# A helical minibinder against UPF0235 protein ASD58_24225

The starting design is a 93-residue minibinder that lays its second and third helices against the strands and adjoining loops of its target, the UPF0235 protein ASD58_24225 from Burkholderiales. All structures and effects here are computed predictions, unconfirmed by experiment.

Target sequence: MSRSWCSPLPGGVRLAVQIQPNAKKTEVVGVLDDALKIKLAAQPIEGKANEALVKWLAGALGVSRSAVTLTHGQTNKKKLLEVTGVTLDDVGRLLNRSISV

Starting binder: SNMLKKKMKRIINKLFEIAERLEKEDPKKSSLYHEMAIVAKWIADGVDEGDIDSMEDDVAKLREQAKKAGDKELARLIKELEKVFRKLKKLSQ

The two are predicted to dock like this:
């Protein structure tokens, strides 16, 4: 079953996320409006939040930062990213651990 | 109005439909339509939530993407979406 917040691409996936900056620690908190909602430990300054999101996603998915590209929402809390080198199953397992059981 | 919002949703559905139809034949073009359909849906959601002014940047992004793609059907659909958005924004003022 496909998830509304991720979809397949050639060689990877597209992720739809909604960030909430200024958190004490970065964590996935659920799905809202067809996006994966992430509390992000970063200041709500556009460049810093975007850098923190990319860094965190790369780490969580086990890929290099160059594999994670922000394609929409540079100035918006709703963001689209492309991640190469992972499958839909990888993303579901790694970002939504309650499903990976 | 409800008619304008329904027209916006029809455009969004058409974008998703084209993306699905192209998935096998032209995955790169399919991916572009899919991305733009998602953004268009976010615009419609923002309109429904009363956040219409905050959607201006997303509309501008769609116009830029459609122009860069050089795809006449995509450009037509996005231009139509923008016309509906402008009418809804005028009515909200």
């Amino acid at each position: 079953m496909s998830r509304s917040w991720c979809s397949p691409l050639p060689g990877g996936v597209r992720l739809a996320v909604q960030i909430q900056p200024n958190a004490k620690k970065t964590e996935v908190v659920g799905v809202l409006d067809d996006a994966l909602k992430i509390k992000l430990a970063a200041q709500p300054i556009e460049g810093k939040a975007n850098e923190a999101l990319v860094k965190w996603l790369a780490g969580a998915l086990g890929v290099s930062r160059s594999a994670v590209t922000l394609t929409h929402g540079q100035t918006n809390k709703k963001k689209l990213l492309e991640v190469t080198g992972v499958t839909l199953d990888d993303v579901g397992r790694l970002l939504n651990r309650s499903i990976s059981v | 109005s409800n008619m304008l919002k329904k027209k916006m949703k029809r455009i969004i559905n058409k974008l998703f439909e084209i993306a699905e139809r192209l998935e096998k034949e032209d995955p790169k073009k399919s991916s572009l339509y899919h991305e733009m359909a998602i953004v268009a849906k976010w615009i419609a959601d923002g309109v429904d939530e009363g956040d219409i002014d905050s959607m201006e940047d997303d509309v501008a992004k769609l116009r830029e993407q459609a122009k860069k793609a050089g795809d006449k059907e995509l450009a037509r659909l996005i231009k139509e979406l923008e016309k509906v958005f402008r009418k809804l924004k005028k009515l909200s003022q």

Helix 2 supplies most of the contacts. Its S31 and H34 hydrogen-bond to target R14, and its E35 forms a salt bridge with that arginine while lying close to the like charge of target E82. Further along, binder I38 rests on target L80, binder V39 meets target H72, and binder W42 settles among target A16, H72, K78, K79 and L80.

At an acidic loop, binder K41 pairs with target D34, while binder E49 sits near target D33. From helix 3, D58 hydrogen-bonds to target H72 and K61 leans against it.

## 1. S31A, H34D, K61F and A66V

With S31A, H34D, K61F and A66V, predicted affinity is essentially unchanged. Binder A31 keeps only the backbone hydrogen bond to target R14, but the new aspartate forms a salt bridge with that arginine and a hydrogen bond to target S7, so gains and losses may cancel. Binder F61 still meets target H72, and position 66 makes no lasting contact.

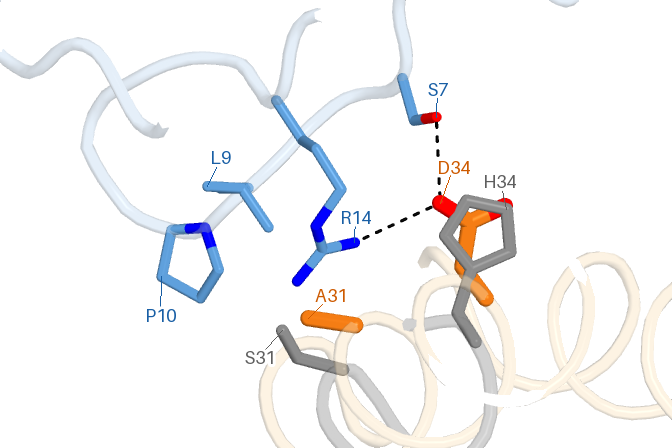
H34D and S31A near target S7 and R14, with old side chains gray, new ones orange and target residues blue. The close-ups each come from a single predicted structure, whose polar contacts are dashed; the discussion ignores those that don't recur across predictions.

## 2. H34S and E35K

The H34S and E35K mutant scores far below the starting design. Both original side chains engaged target R14, and the lysine puts a positive charge where an acid paired with it. Repulsion is plausible, though the mutant cannot be placed reliably enough to tell.

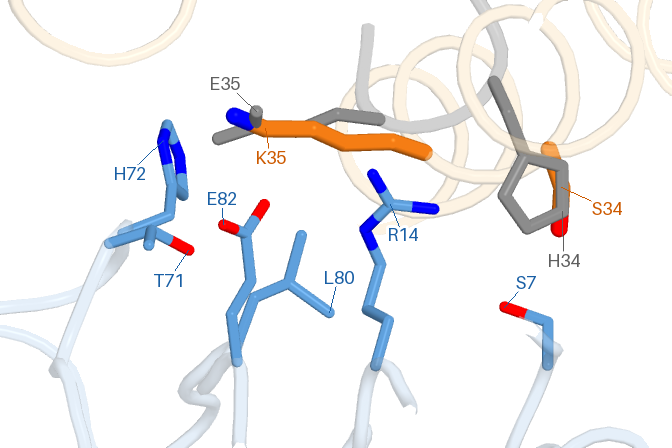
E35K and H34S with target S7, R14, L80 and E82.

## 3. E35R

On its own, E35R is predicted to weaken binding. Arginine might have suited nearby target E82, but no dependable arrangement emerges. The salt bridge to target R14 probably matters more than relief from the neighbouring acid.

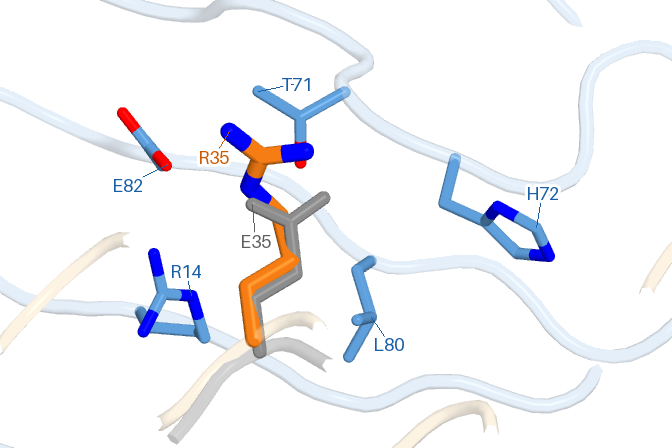
E35R beside target R14, H72, L80 and E82.

## 4. P27K, I38V and K41R

Predicted affinity is lower with P27K, I38V and K41R. In the starting design these positions graze target P10, cover target L80 and pair with target D34, respectively. The mutant's placement is uncertain, so no single change can be blamed.

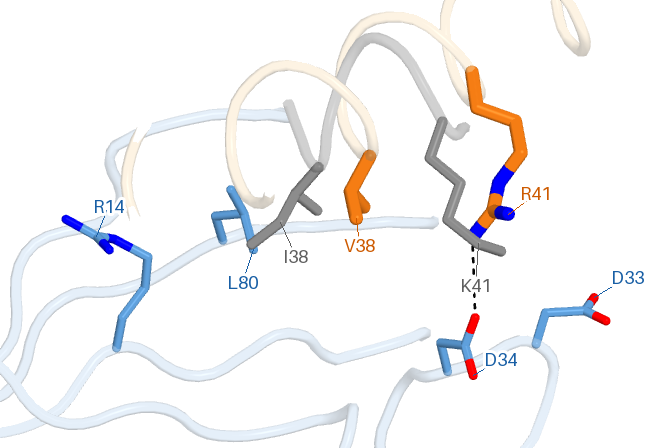
K41R and I38V with target R14, D33, D34 and L80.

## 5. E35T, K41R, W42V and D58Y

Together, E35T, K41R, W42V and D58Y are predicted to weaken binding greatly. Threonine cannot form a salt bridge with target R14, valine is too small to span the tryptophan's patch, and tyrosine replaces a compact partner of target H72. Any of these could contribute, and there is no trustworthy complex to inspect.

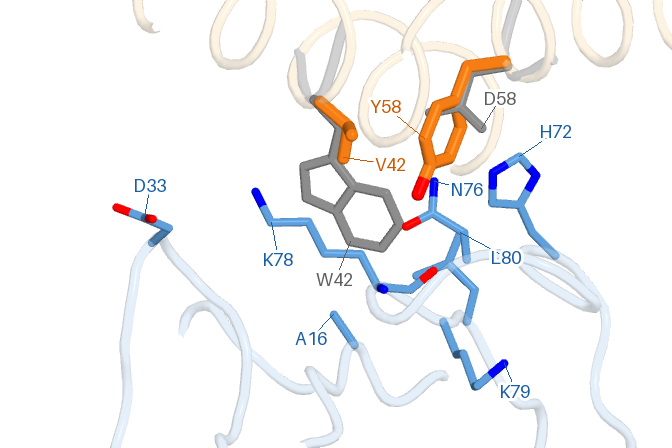
W42V and D58Y laid onto the earlier design's pose, near target A16, H72, K78 and L80.

## 6. K7R and K61Y

The K7R and K61Y mutant scores above the starting design and becomes the current lead. Binder Y61 lies against both H72 and L80 of the target, while binder R7 has no stable partner. The broad aromatic ring is the likelier cause, though it is not tested alone.

The binder also shifts. Its S31 gains a hydrogen bond to the backbone of target P8, its H34 leaves target R14 for S4, its E35 presses against target R14, and its I38 comes off target L80.

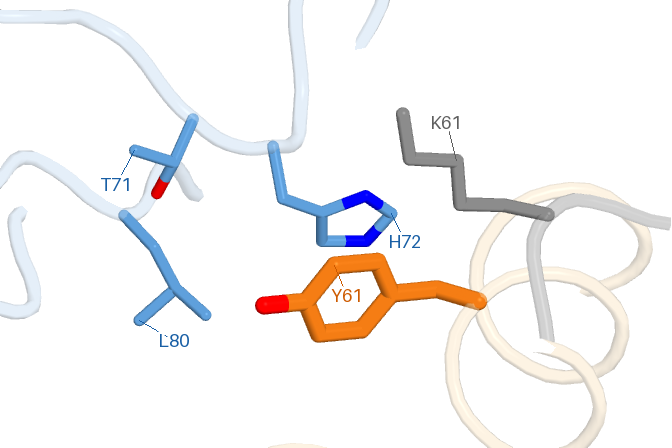
K61Y with target T71, H72 and L80.

## 7. K41F, D58Q and Y61F

Predicted affinity falls far below that of the current lead with K41F, D58Q and Y61F. Binder K41 was pairing with target D33 and D34, which phenylalanine cannot do. The other changes alter two partners of target H72, and without a reliable structure the effects cannot be separated.

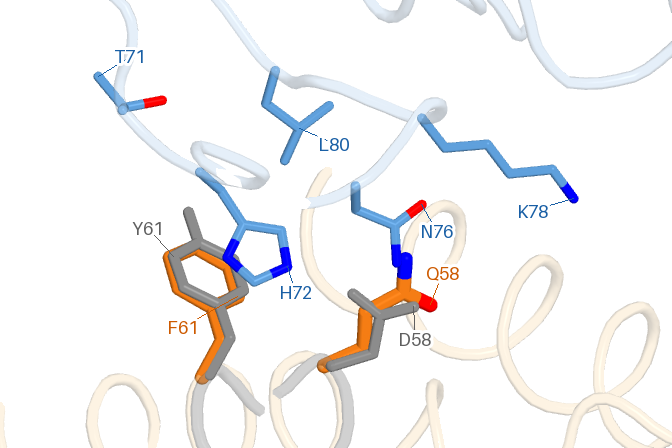
Y61F and D58Q near target H72, N76 and L80.

## 8. P27L

P27L is predicted to strengthen binding and is carried forward. Where proline had no persistent contact, leucine lies along target P8, L9 and P10, probably burying this nonpolar stretch. Meanwhile binder H34 trades contact with target S4 for a hydrogen bond to the backbone of target S2, and binder S31 loses a hydrogen bond to target R14.

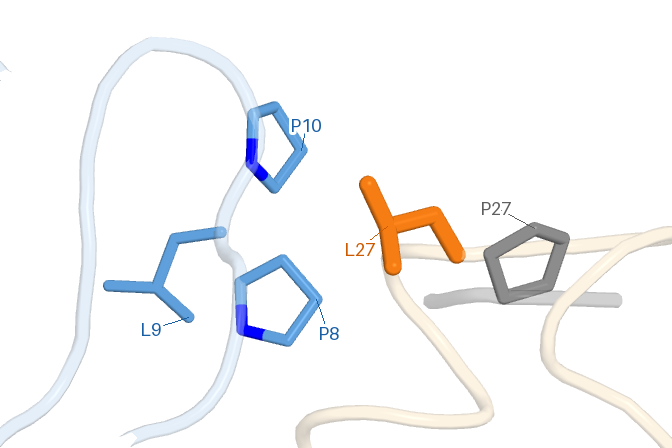
P27L beside target P8, L9 and P10.

## 9. M8L

M8L scores about level with the current lead and is not kept. Neither side chain at this helix 1 position engages the target steadily, and the two are similarly sized and nonpolar.

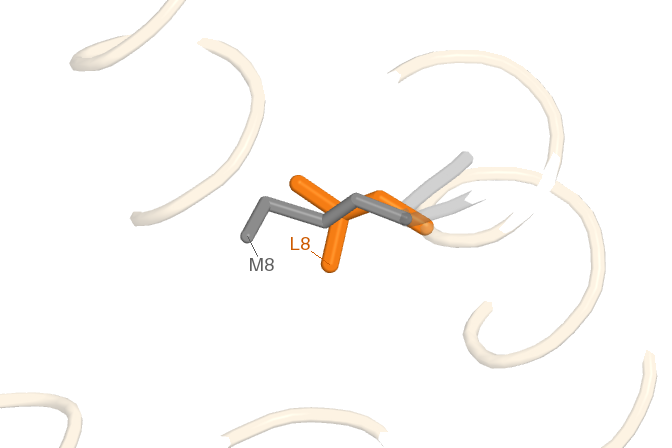
M8L, with no target residue close enough to draw.

## 10. D58N

Predicted affinity is higher with D58N, which joins the current lead. The amide keeps the hydrogen bond to target H72, so a charge appears unnecessary here. Elsewhere, binder W42 gains a hydrogen bond to the backbone of target D34, and binder H34 and I38 meet target S4, while contacts with target M1 and R3 disappear. The benefit may lie in these adjustments.

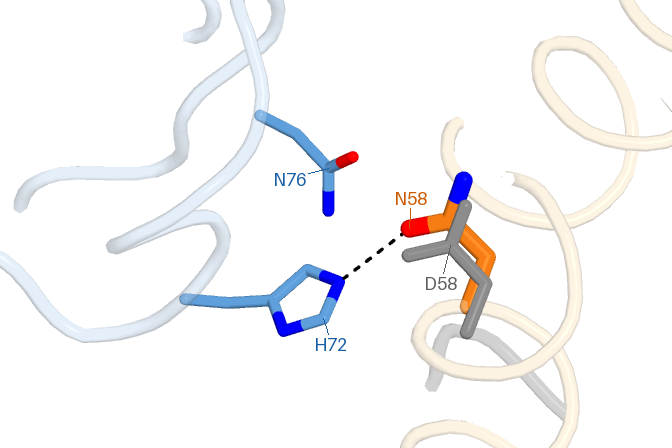
D58N with target H72 and N76.

## 11. A37G, A44G and D48E

The combination of A37G, A44G and D48E scores above the current lead and replaces it. All three sit in helix 2 without lasting target contact, before or after. The contacts do not explain the gain, and glycine ordinarily makes a helix less stable.

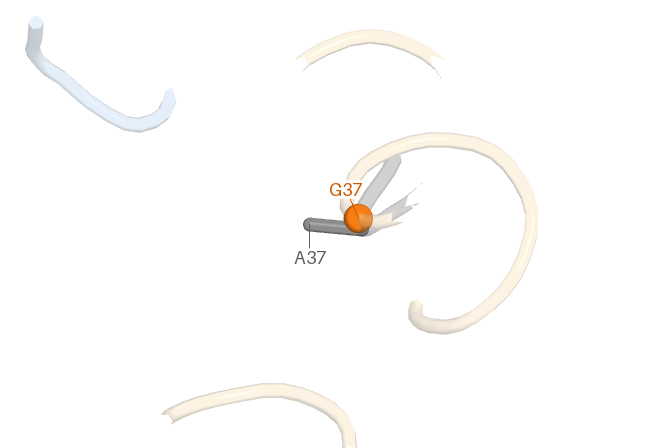
A37G, with no target residue within drawing range.

## 12. A19S, M36A, E64K and L81V

A19S, M36A, E64K and L81V together are predicted to strengthen binding, and all are kept. They fall one in each helix, and none engages the target consistently. Binder S31 loses its hydrogen bond to the backbone of target P8, so again the interface offers no explanation.

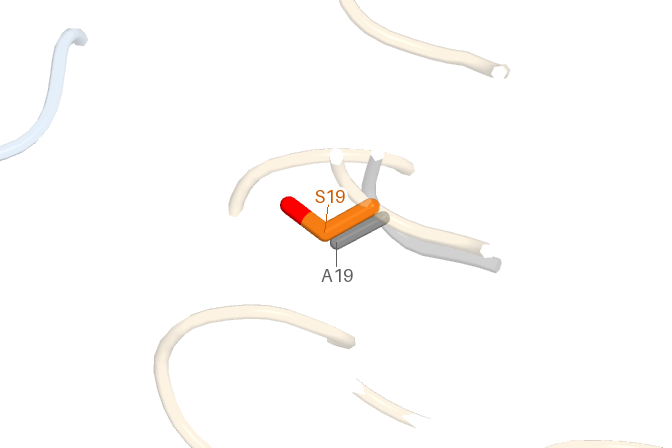
A19S, with no target residue near enough to show.

## 13. H34E and E35A

With H34E and E35A, predicted affinity is much lower. Binder E34 touches target S7 without the histidine's hydrogen bond. Binder A35 still meets target R14 but gives up the salt bridge and the contact with target L80. The relocated glutamate does not pair with the arginine, which may account for much of the loss.

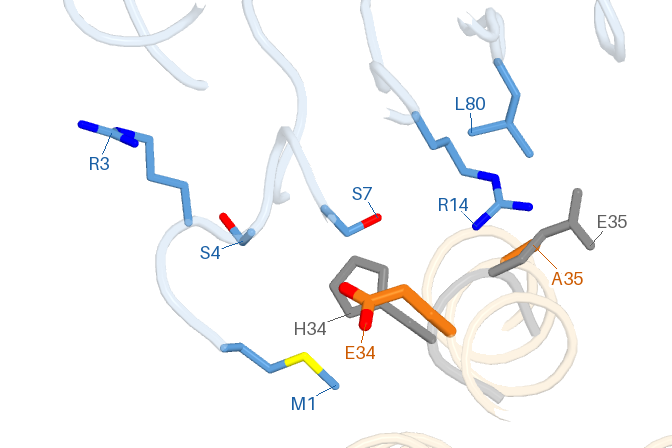
H34E and E35A near target S4, S7, R14 and L80.

## 14. L27W and W42V

The L27W and W42V mutant scores far below the current lead and has no well-defined binding mode. Shrinking binder W42 presumably uncovers target A16, K78, K79 and L80. Both mutants carrying W42V fare very poorly, but neither isolates it, and the bulk at binder position 27 could also hurt.

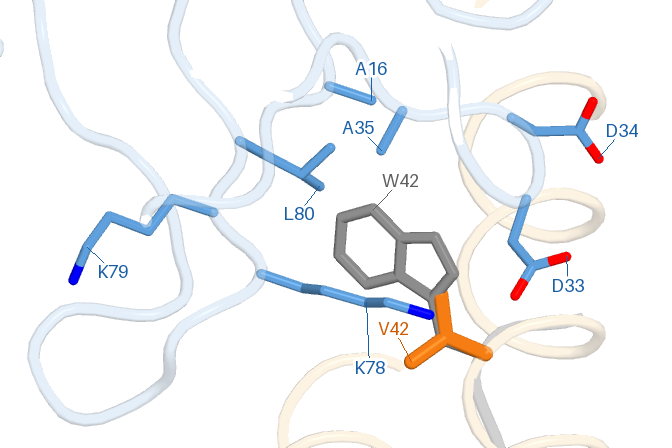
W42V laid onto the earlier design's pose, among target A16, K78, K79 and L80.

## 15. L27K

L27K is predicted to weaken binding. Lysine lets go of target P8, L9 and P10, and a restored hydrogen bond from binder S31 to target R14 does not make up for it. This supports nonpolar contact as the leucine's contribution.

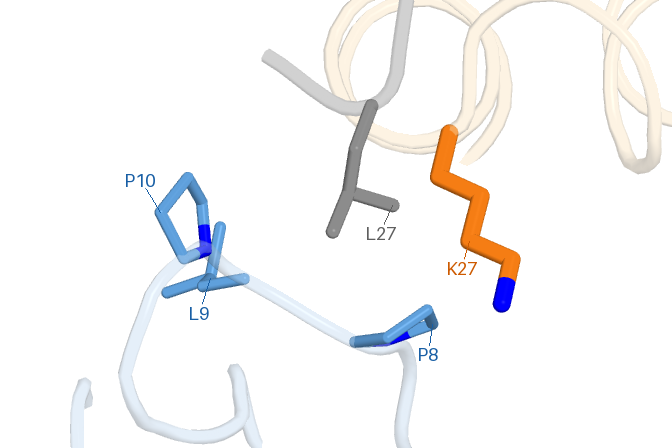
L27K alongside target P8, L9 and P10.

## 16. N58G

Predicted affinity drops with N58G. Glycine only brushes target H72, losing the hydrogen bond that both aspartate and asparagine make, and it may also loosen helix 3. Helix 2 contacts rearrange, but a new salt bridge from binder D45 to target K78 is apparently too little compensation.

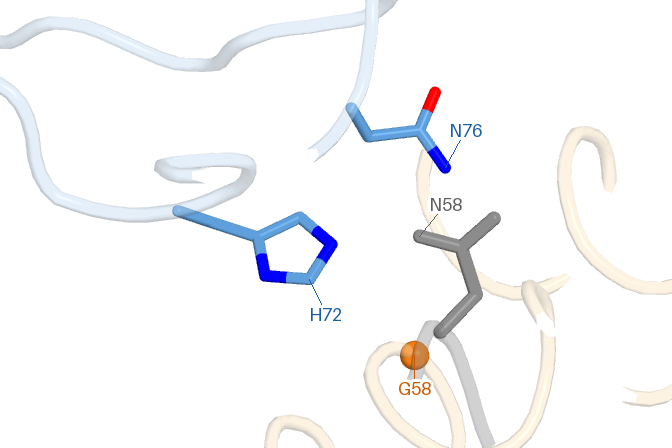
N58G near target H72 and N76.

## 17. S54T

S54T leaves predicted affinity about where it was and is not adopted. Threonine makes fuller contact with target N76 than serine does, but the added touch on this loop seems to be worth little.

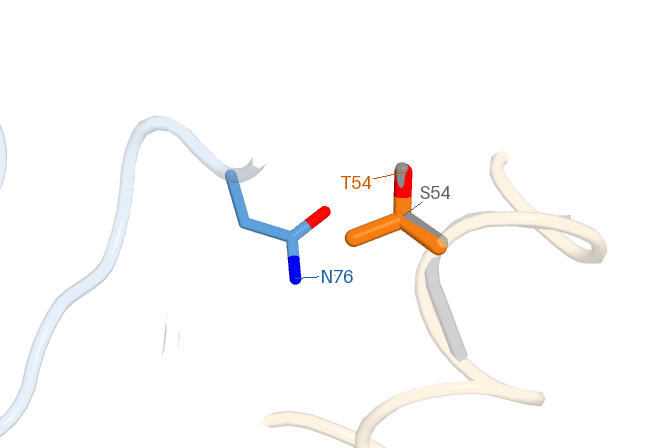
S54T next to target N76.

## 18. H34D

H34D alone scores on a par with the current lead, which stays in place. The aspartate keeps the hydrogen bond to target S7 and forms a salt bridge with target R14. Binder E35 loses its own bridge, leaves target L80 and lies near target E82. One acid seems simply to take over from the other.

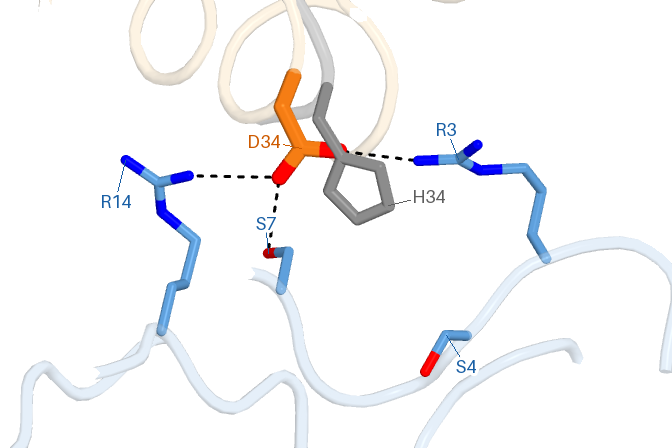
H34D with target R3, S4, S7 and R14.

## 19. H34R and Y61I

H34R with Y61I is predicted to weaken binding sharply. Binder R34 lacks the hydrogen bond to target S7 and brings positive charge near target R14, while binder I61 reaches target H72 but no longer L80. The binder shifts, moving its E35 toward target H72 and E82 and loosening the contact of its I38 and K41 with target D34. Either change could be responsible.

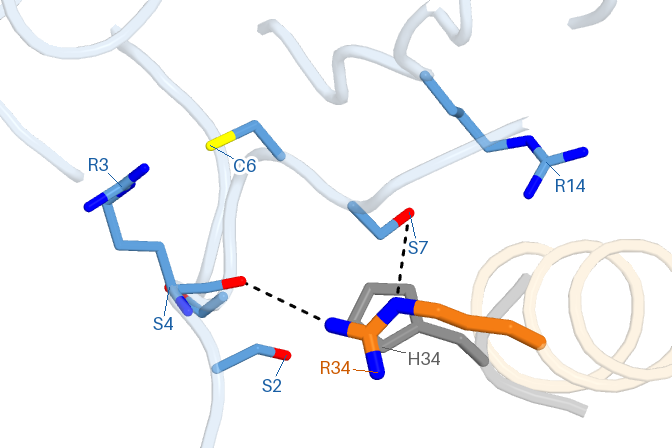
H34R among target R3, S4, S7 and R14.

## The final design and what the target wants

The best design is mutant 12, which scores far above the start. It carries K7R, A19S, P27L, M36A, A37G, A44G, D48E, D58N, K61Y, E64K and L81V, and its interface is predicted with confidence.

Final binder: SNMLKKRMKRIINKLFEISERLEKEDLKKSSLYHEAGIVAKWIGDGVEEGDIDSMEDNVAYLRKQAKKAGDKELARLIKEVEKVFRKLKKLSQ

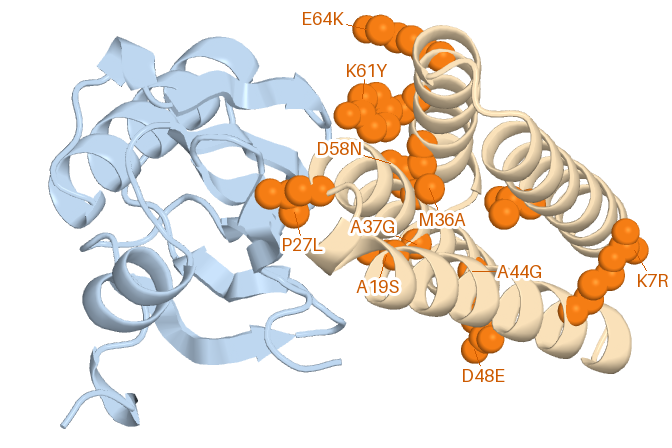
The final complex, with the target pale blue, the binder pale orange and side chains that differ from the start as orange spheres.

Along binder helix 2, the predictions favor a nonpolar leucine at 27 against target P8, L9 and P10, and an acid paired with target R14. Binder E35 supplies that charge, supported by a backbone hydrogen bond from binder S31. At binder position 34, either histidine or aspartate can hydrogen-bond to target S7. Binder K41 at target D34 and binder W42 over target A16 and K78 to L80 appear worth keeping, though they are only ever changed in combination.

On helix 3, the predictions favor a neutral asparagine at 58 to hydrogen-bond with target H72 and, less certainly, a tyrosine at 61 spanning target H72 and L80. Grouped changes away from the interface also raise predicted affinity, for reasons the contacts do not reveal.

The predictions argue against a positive charge at binder position 35, and possibly 34, and against leaving target R14 without an acidic partner. They also disfavor lysine at binder position 27, glycine at 58 and, probably, a small side chain in place of the tryptophan at 42.